A proline, the second of two in a row at the start of a helix, sits amid the leucines, tyrosines and arginines of this site on the ferric uptake regulation protein from Gammaproteobacteria.

The target sequence is: MRTTALISNTRAAHQDHDHERCRAAALAQARGLCRDRRVRLTPSRETILRLIWDSHCPVGAYSLLERLGAEQGHRVLPPTVYRALDFLLAQGLIHRIPSRNAFIGCPFPEVPHHNLFLLCRHCGAVAECCAGPLDQAIAATAARAGFSVTDHNLEIEGLCRQCQ

The starting design, a 72-residue minibinder, is: MSEETRKEMIKLIYNIAELSSDLASYVEAVENGKEGEFEAQLFDKDVDWSVEQAIQAFIDMIQEFQDQLAAL

Computed backbone of the complex, before any changes:
């Protein structure tokens, strides 16, 4: 499952696809995962996850605040959004994109993996991909220096197929 | 400075002011033992956040807007 499935999902992020199916699958997966772990995917948490999955473009905390307030019909304040983001990060359901101070949905929340993000500088879409050969090269290089890799997080900028 | 830049600056300033006012109201409520009046706006049932964490969330969002304002 490590290479082929992740590569397939990477292609979907930077190509035309039925994004409503992509989002629906992510939400169904989140519900199942939360049930299995005995944690609650509250309405606010699920709404924020859905809003993050509205596209493959990173979404900031304030944008989530405004959209959640609109859906709930009352003013929502920052703690609600940050608590939901903390939960979603802890469950591996979303990733932080530090260069954008923003978040994306994780297509593989049940798979332990090191993060490799491909950021299109034209349209802003972000794809997460499996980088098994790259992970191996990083580990080998670090081992030559006597360093044991426990984690990494790579952001690579470029142009997606549609923006070339 | 373009018209779009001026409009964005004004929006950021109003956002900072509004969040600062919200923070002040929350801190005043905490001081008076009335933080429960913010329940629907601040807390999910399942989340056990301290008052200090809630205050920090306001500060963090205000800081993000201040950073954006400074970058204009």

Every statement about binding here comes from a prediction, and the structures too are computed rather than measured.

Does E64->Q, in the binder's third helix, favour binding or disfavour it? Neither, the prediction suggests. The glutamate's hydrogen bond to target N101 gives way to one from glutamine to target Y82, and binder D46 loses contact with target T42. Trading polar partners appears to be an even exchange, and the starting design remains the running best.

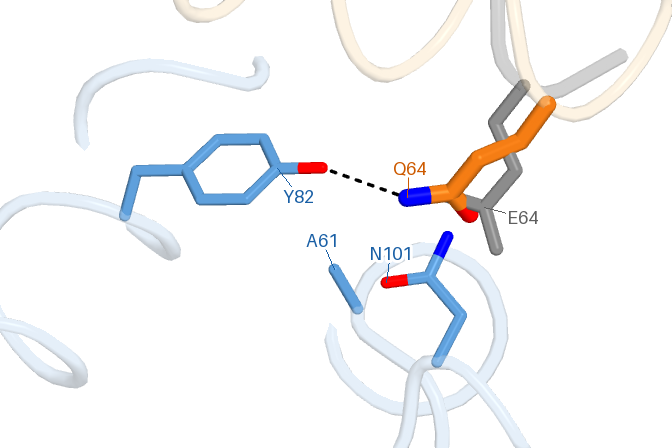
E64->Q beside target A61, Y82 and N101, with the old side chain gray, the new one orange and target residues blue. Throughout, dashed lines are the polar contacts of just the one model drawn; the text follows the consensus of the predictions, so the two can differ.

What effect does F65->L, in the third helix, have on binding? A very favourable one: predicted binding improves greatly. Both side chains rest against target Y62, while the binder's D46 contact with target T42 and E64 hydrogen bond to target N101 disappear. These contacts do not explain the gain, though the smaller leucine may fit the tyrosine more easily. This candidate becomes the running best.

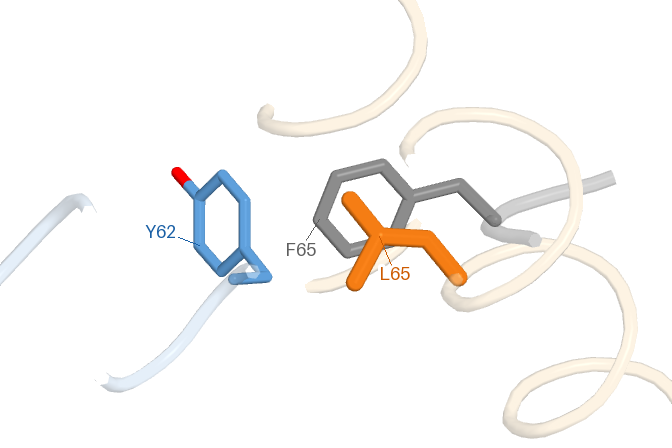
F65->L next to target Y62.

How does E18->W, in the first helix, compare with the running best? It is predicted to underperform it. Glutamate lies against target R75 and forms a salt bridge with it, whereas tryptophan finds no lasting partner on the target. A bulky ring seems to offer nothing in return for that pairing, so E18 stays.

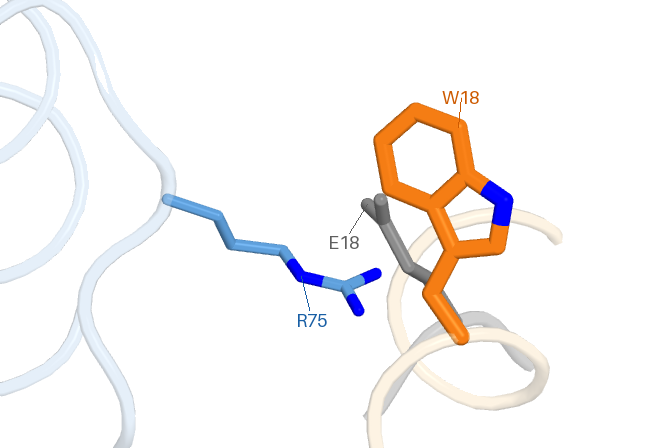
E18->W shown with target R75.

Would the F58->I candidate bind less well than the running best? Yes, far less well in the model. From the third helix, phenylalanine covers target L77, P78 and P79. With isoleucine the binder cannot be placed reliably, so new contacts are unknown. The shorter, branched side chain plausibly cannot span this nonpolar patch, and it is dropped.

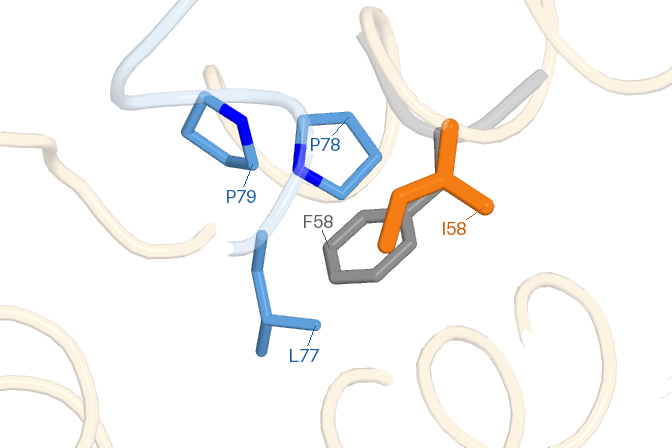
F58->I laid onto the earlier design's pose, with target L77, P78 and P79.

Does M61->Y, also in the third helix, help binding or hinder it? It is predicted to hinder it severely. Methionine nestles among target A61, Y62, L65, P78 and Y82, but the tyrosine candidate yields no trustworthy bound arrangement. A rigid ring with a polar tip probably fits poorly where a flexible chain can bend. M61 is kept.

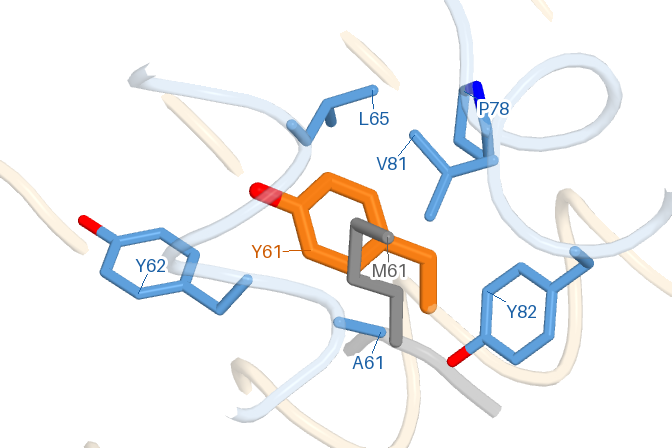
M61->Y among target A61, Y62, L65, P78, V81 and Y82.

What does F58->V do to binding? Predicted binding suffers badly, and the substitution is rejected. As with isoleucine, the model gives no dependable placement. Valine is smaller still, which suggests that hydrophobic character alone cannot replace the ring's reach across target L77, P78 and P79.

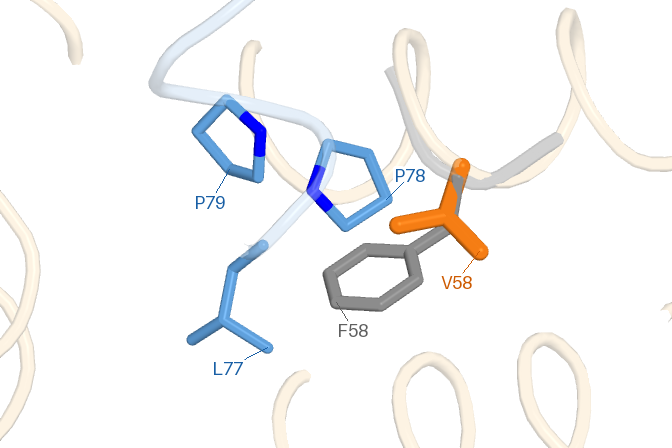
F58->V with target L77, P78 and P79.

How does E18->R fare against the running best? It probably matches it, by the prediction, and is not carried forward. The salt bridge to target R75 is replaced by two positive charges close together. That would usually carry a cost, so the contacts do not explain the tie. It does suggest that losing the bridge is not the whole reason for tryptophan's result.

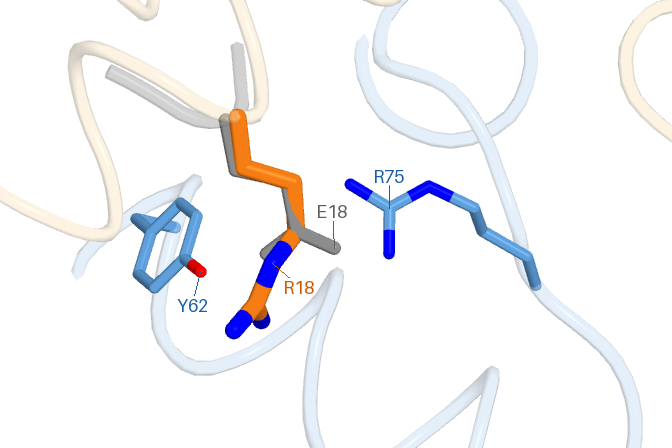
E18->R near target Y62 and R75.

Would V47->Q, in the loop between the second and third helices, weaken binding? No, the candidate is expected to bind about as well. Valine leans on target R83, and the glutamine version meets the same residue through a backbone hydrogen bond. A nonpolar side chain seems optional here, and the running best is unchanged.

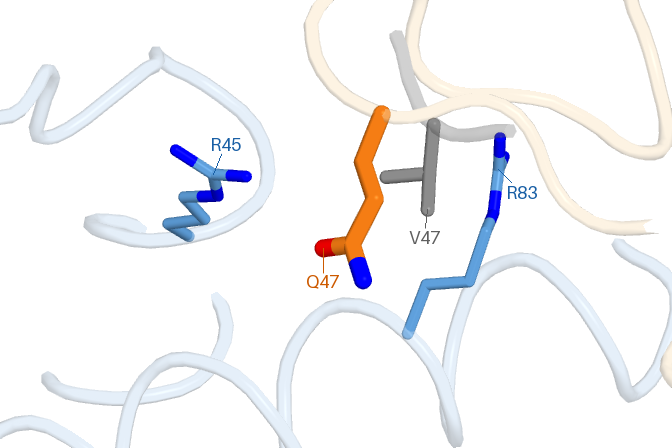
V47->Q with target R45 and R83.

Does F43->D, in the same loop, favour binding or disfavour it? It favours it in the prediction. Phenylalanine only grazes target T80 and R83, and aspartate lightly brushes a different stretch, target R40, T42, P43 and S44. Binder D46 gains a salt bridge to target R45, while binder L42 shifts its packing from target L77 to T80 and R83. A small acidic residue may let the loop settle better against this polar, arginine-rich surface. D43 joins L65 in the running best.

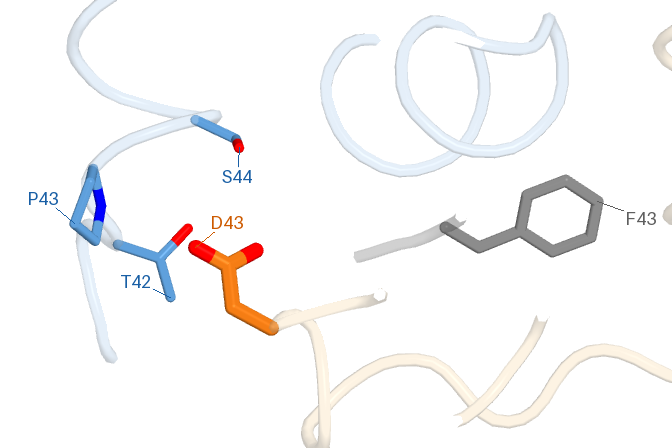
F43->D with target T42, P43 and S44, the old binder laid onto the new pose.

What is the effect of E64->L? Neutral: modelled binding is essentially unaltered. In the current design, glutamate hydrogen-bonds to the backbone of target A61 and Y62. Leucine instead packs against those residues and target N101, which may compensate for the lost bonds. E64 stays.

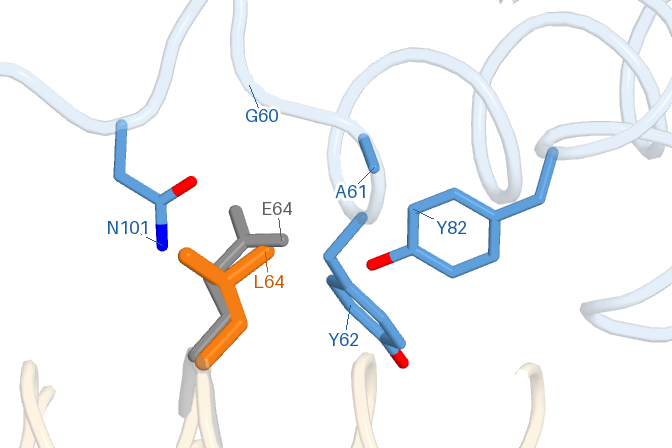
E64->L beside target G60, A61, Y62, Y82 and N101.

How does L65->F, restoring the starting residue, compare with the running best? It is predicted to fall short. Either residue touches target Y62. With phenylalanine, binder E64 swaps its bond to the target Y62 backbone for one to N101, binder Q41 reaches target H74, and binder D43 hydrogen-bonds to target T42. Despite those additions, both directions of this substitution favour leucine, which is retained.

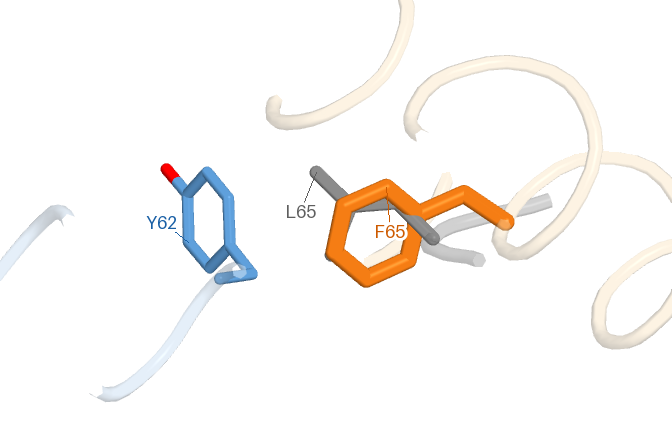
L65->F next to target Y62.

Would E18->R bind less well now that the binder carries D43? No, about as well, according to the model. Arginine again puts a like charge near target R75 in place of the salt bridge, so that bridge looks dispensable with either version of the loop. The running best keeps its glutamate.

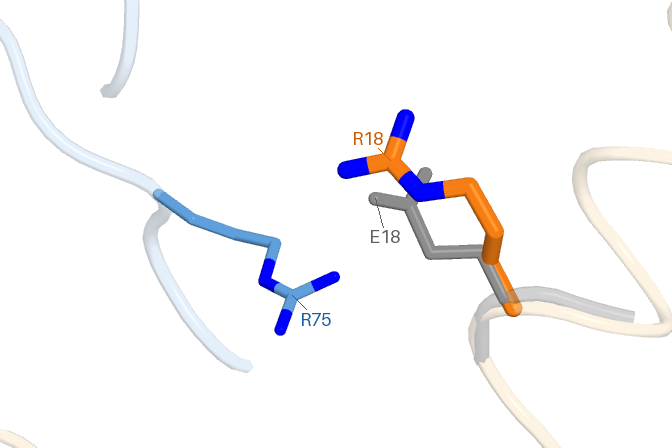
E18->R shown with target R75.

Does the loop substitution D44->A help or hurt? Neither, it seems from the prediction. Aspartate contacts target R45 and R83, forming a salt bridge with R45, while alanine scarcely reaches R83. Binder Q41 gains backbone hydrogen bonds with target L77 and T80, binder L42 moves from target T80 and R83 back to L77, and binder E64 loses its bond to target Y62. The loop may rearrange enough to absorb the loss. D44 remains.

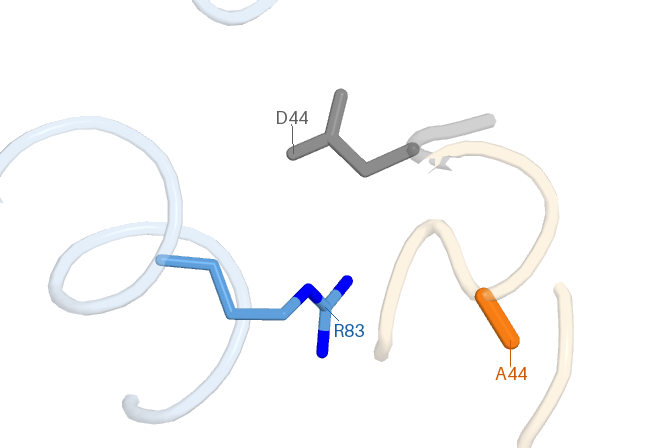
D44->A with target R83, the old binder laid onto the new pose.

What effect does F58->S have? A strongly unfavourable one: predicted binding drops sharply. Where the ring spans target L77, P78 and P79, serine merely skims P78. Binder L19 also loses target P78, and binder D22 and F38 lose target L77. A new salt bridge from binder K11 to target E66 does not make up for this. F58 appears to support the packing around it, and it is kept.

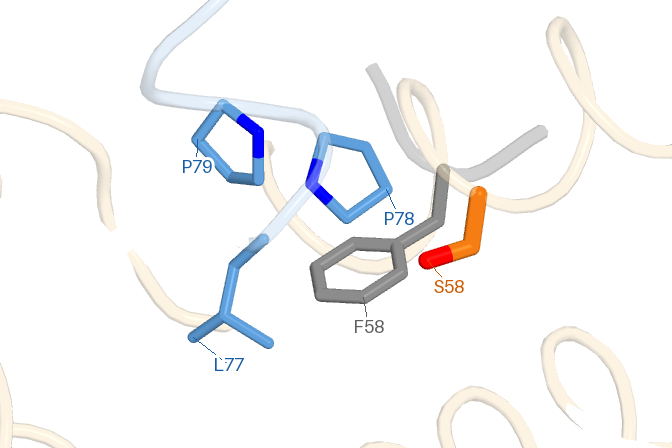
F58->S with target L77, P78 and P79.

How does A54->W, in the third helix, measure up to the running best? It is predicted to outperform it. Both residues touch target P79, but the broad indole probably covers more of the proline, a pairing common in proteins. In the binder's loop, D43 gains a hydrogen bond to target T42, and D44 switches its salt bridge from target R45 to R83, which may also contribute. This candidate becomes the running best.

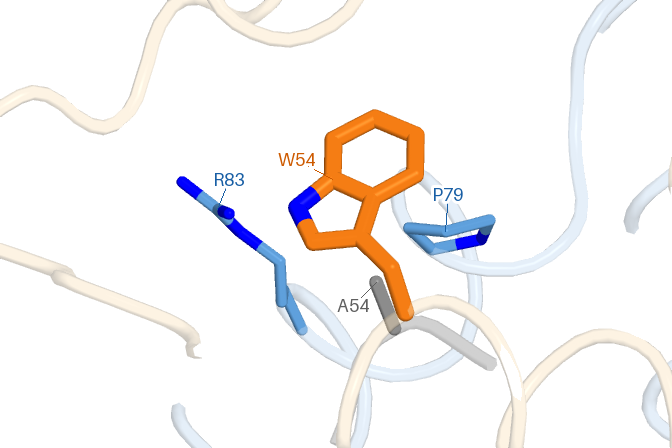
A54->W beside target P79 and R83.

Would the V47->M candidate bind less well? No, its predicted binding is about the same. Methionine preserves valine's packing and backbone hydrogen bond with target R83 and also extends to target F87. The extra reach brings no evident benefit, so V47 stays.

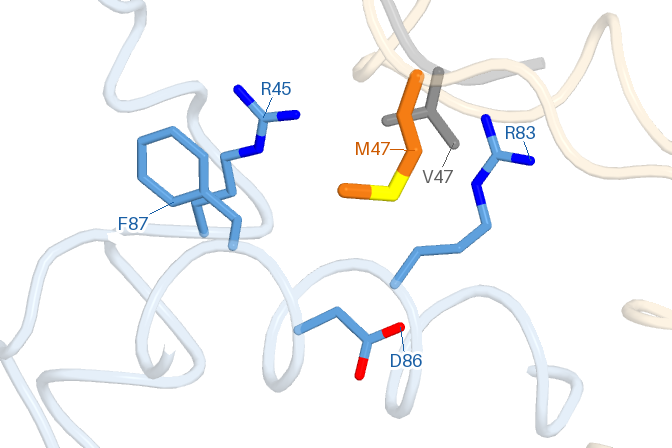
V47->M with target R45, R83, D86 and F87.

Does F38->Y, in the second helix, favour binding or disfavour it? Neither, as modelled. Both rings lie against target L77, and the added hydroxyl shows no new partner. Binder D44 loses its packing against target R83 at no apparent cost. The substitution is not adopted.

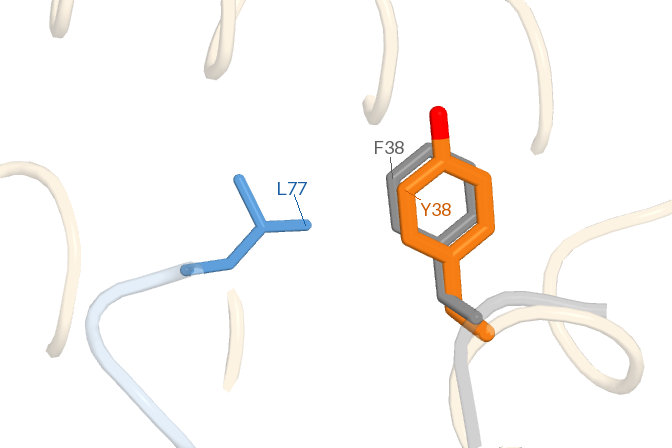
F38->Y next to target L77.

The best design overall carries F65->L, F43->D and A54->W, and is predicted to bind far better than the start. Its sequence is: MSEETRKEMIKLIYNIAELSSDLASYVEAVENGKEGEFEAQLDDKDVDWSVEQWIQAFIDMIQELQDQLAAL

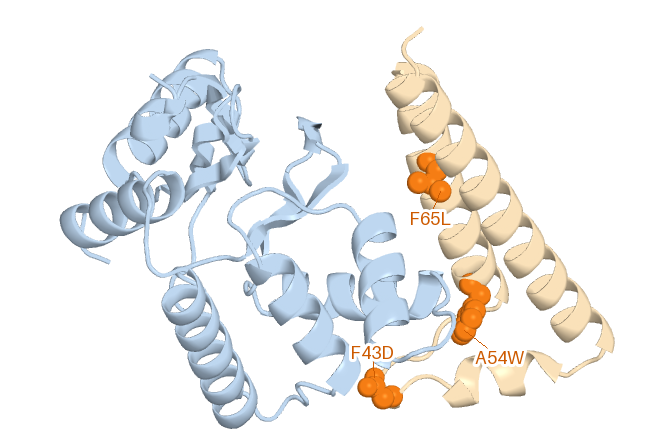
The whole final complex, with the target pale blue, the binder pale orange and the side chains that differ from the start as orange spheres.

What, then, does this target want from a binder? The predictions favour a well-fitted nonpolar face on the third helix. Binder F58 spans target L77, P78 and P79, and flexible binder M61 fits among target A61, Y62, L65, P78 and Y82. Tryptophan is preferred to alanine at binder position 54, against target P79, and leucine to phenylalanine at binder position 65, against target Y62. In the binder's loop, aspartate is favoured over phenylalanine at position 43, where it ends up hydrogen-bonded to target T42 and S44, with acidic neighbours paired to target R45 and R83.

Binder positions 38, 44, 47 and 64 accept the alternatives tried without gaining from them, and position 18 takes glutamate or arginine. The predictions argue against tryptophan at 18, and most strongly against tyrosine at 61 or shrinking the ring at 58 to isoleucine, valine or serine.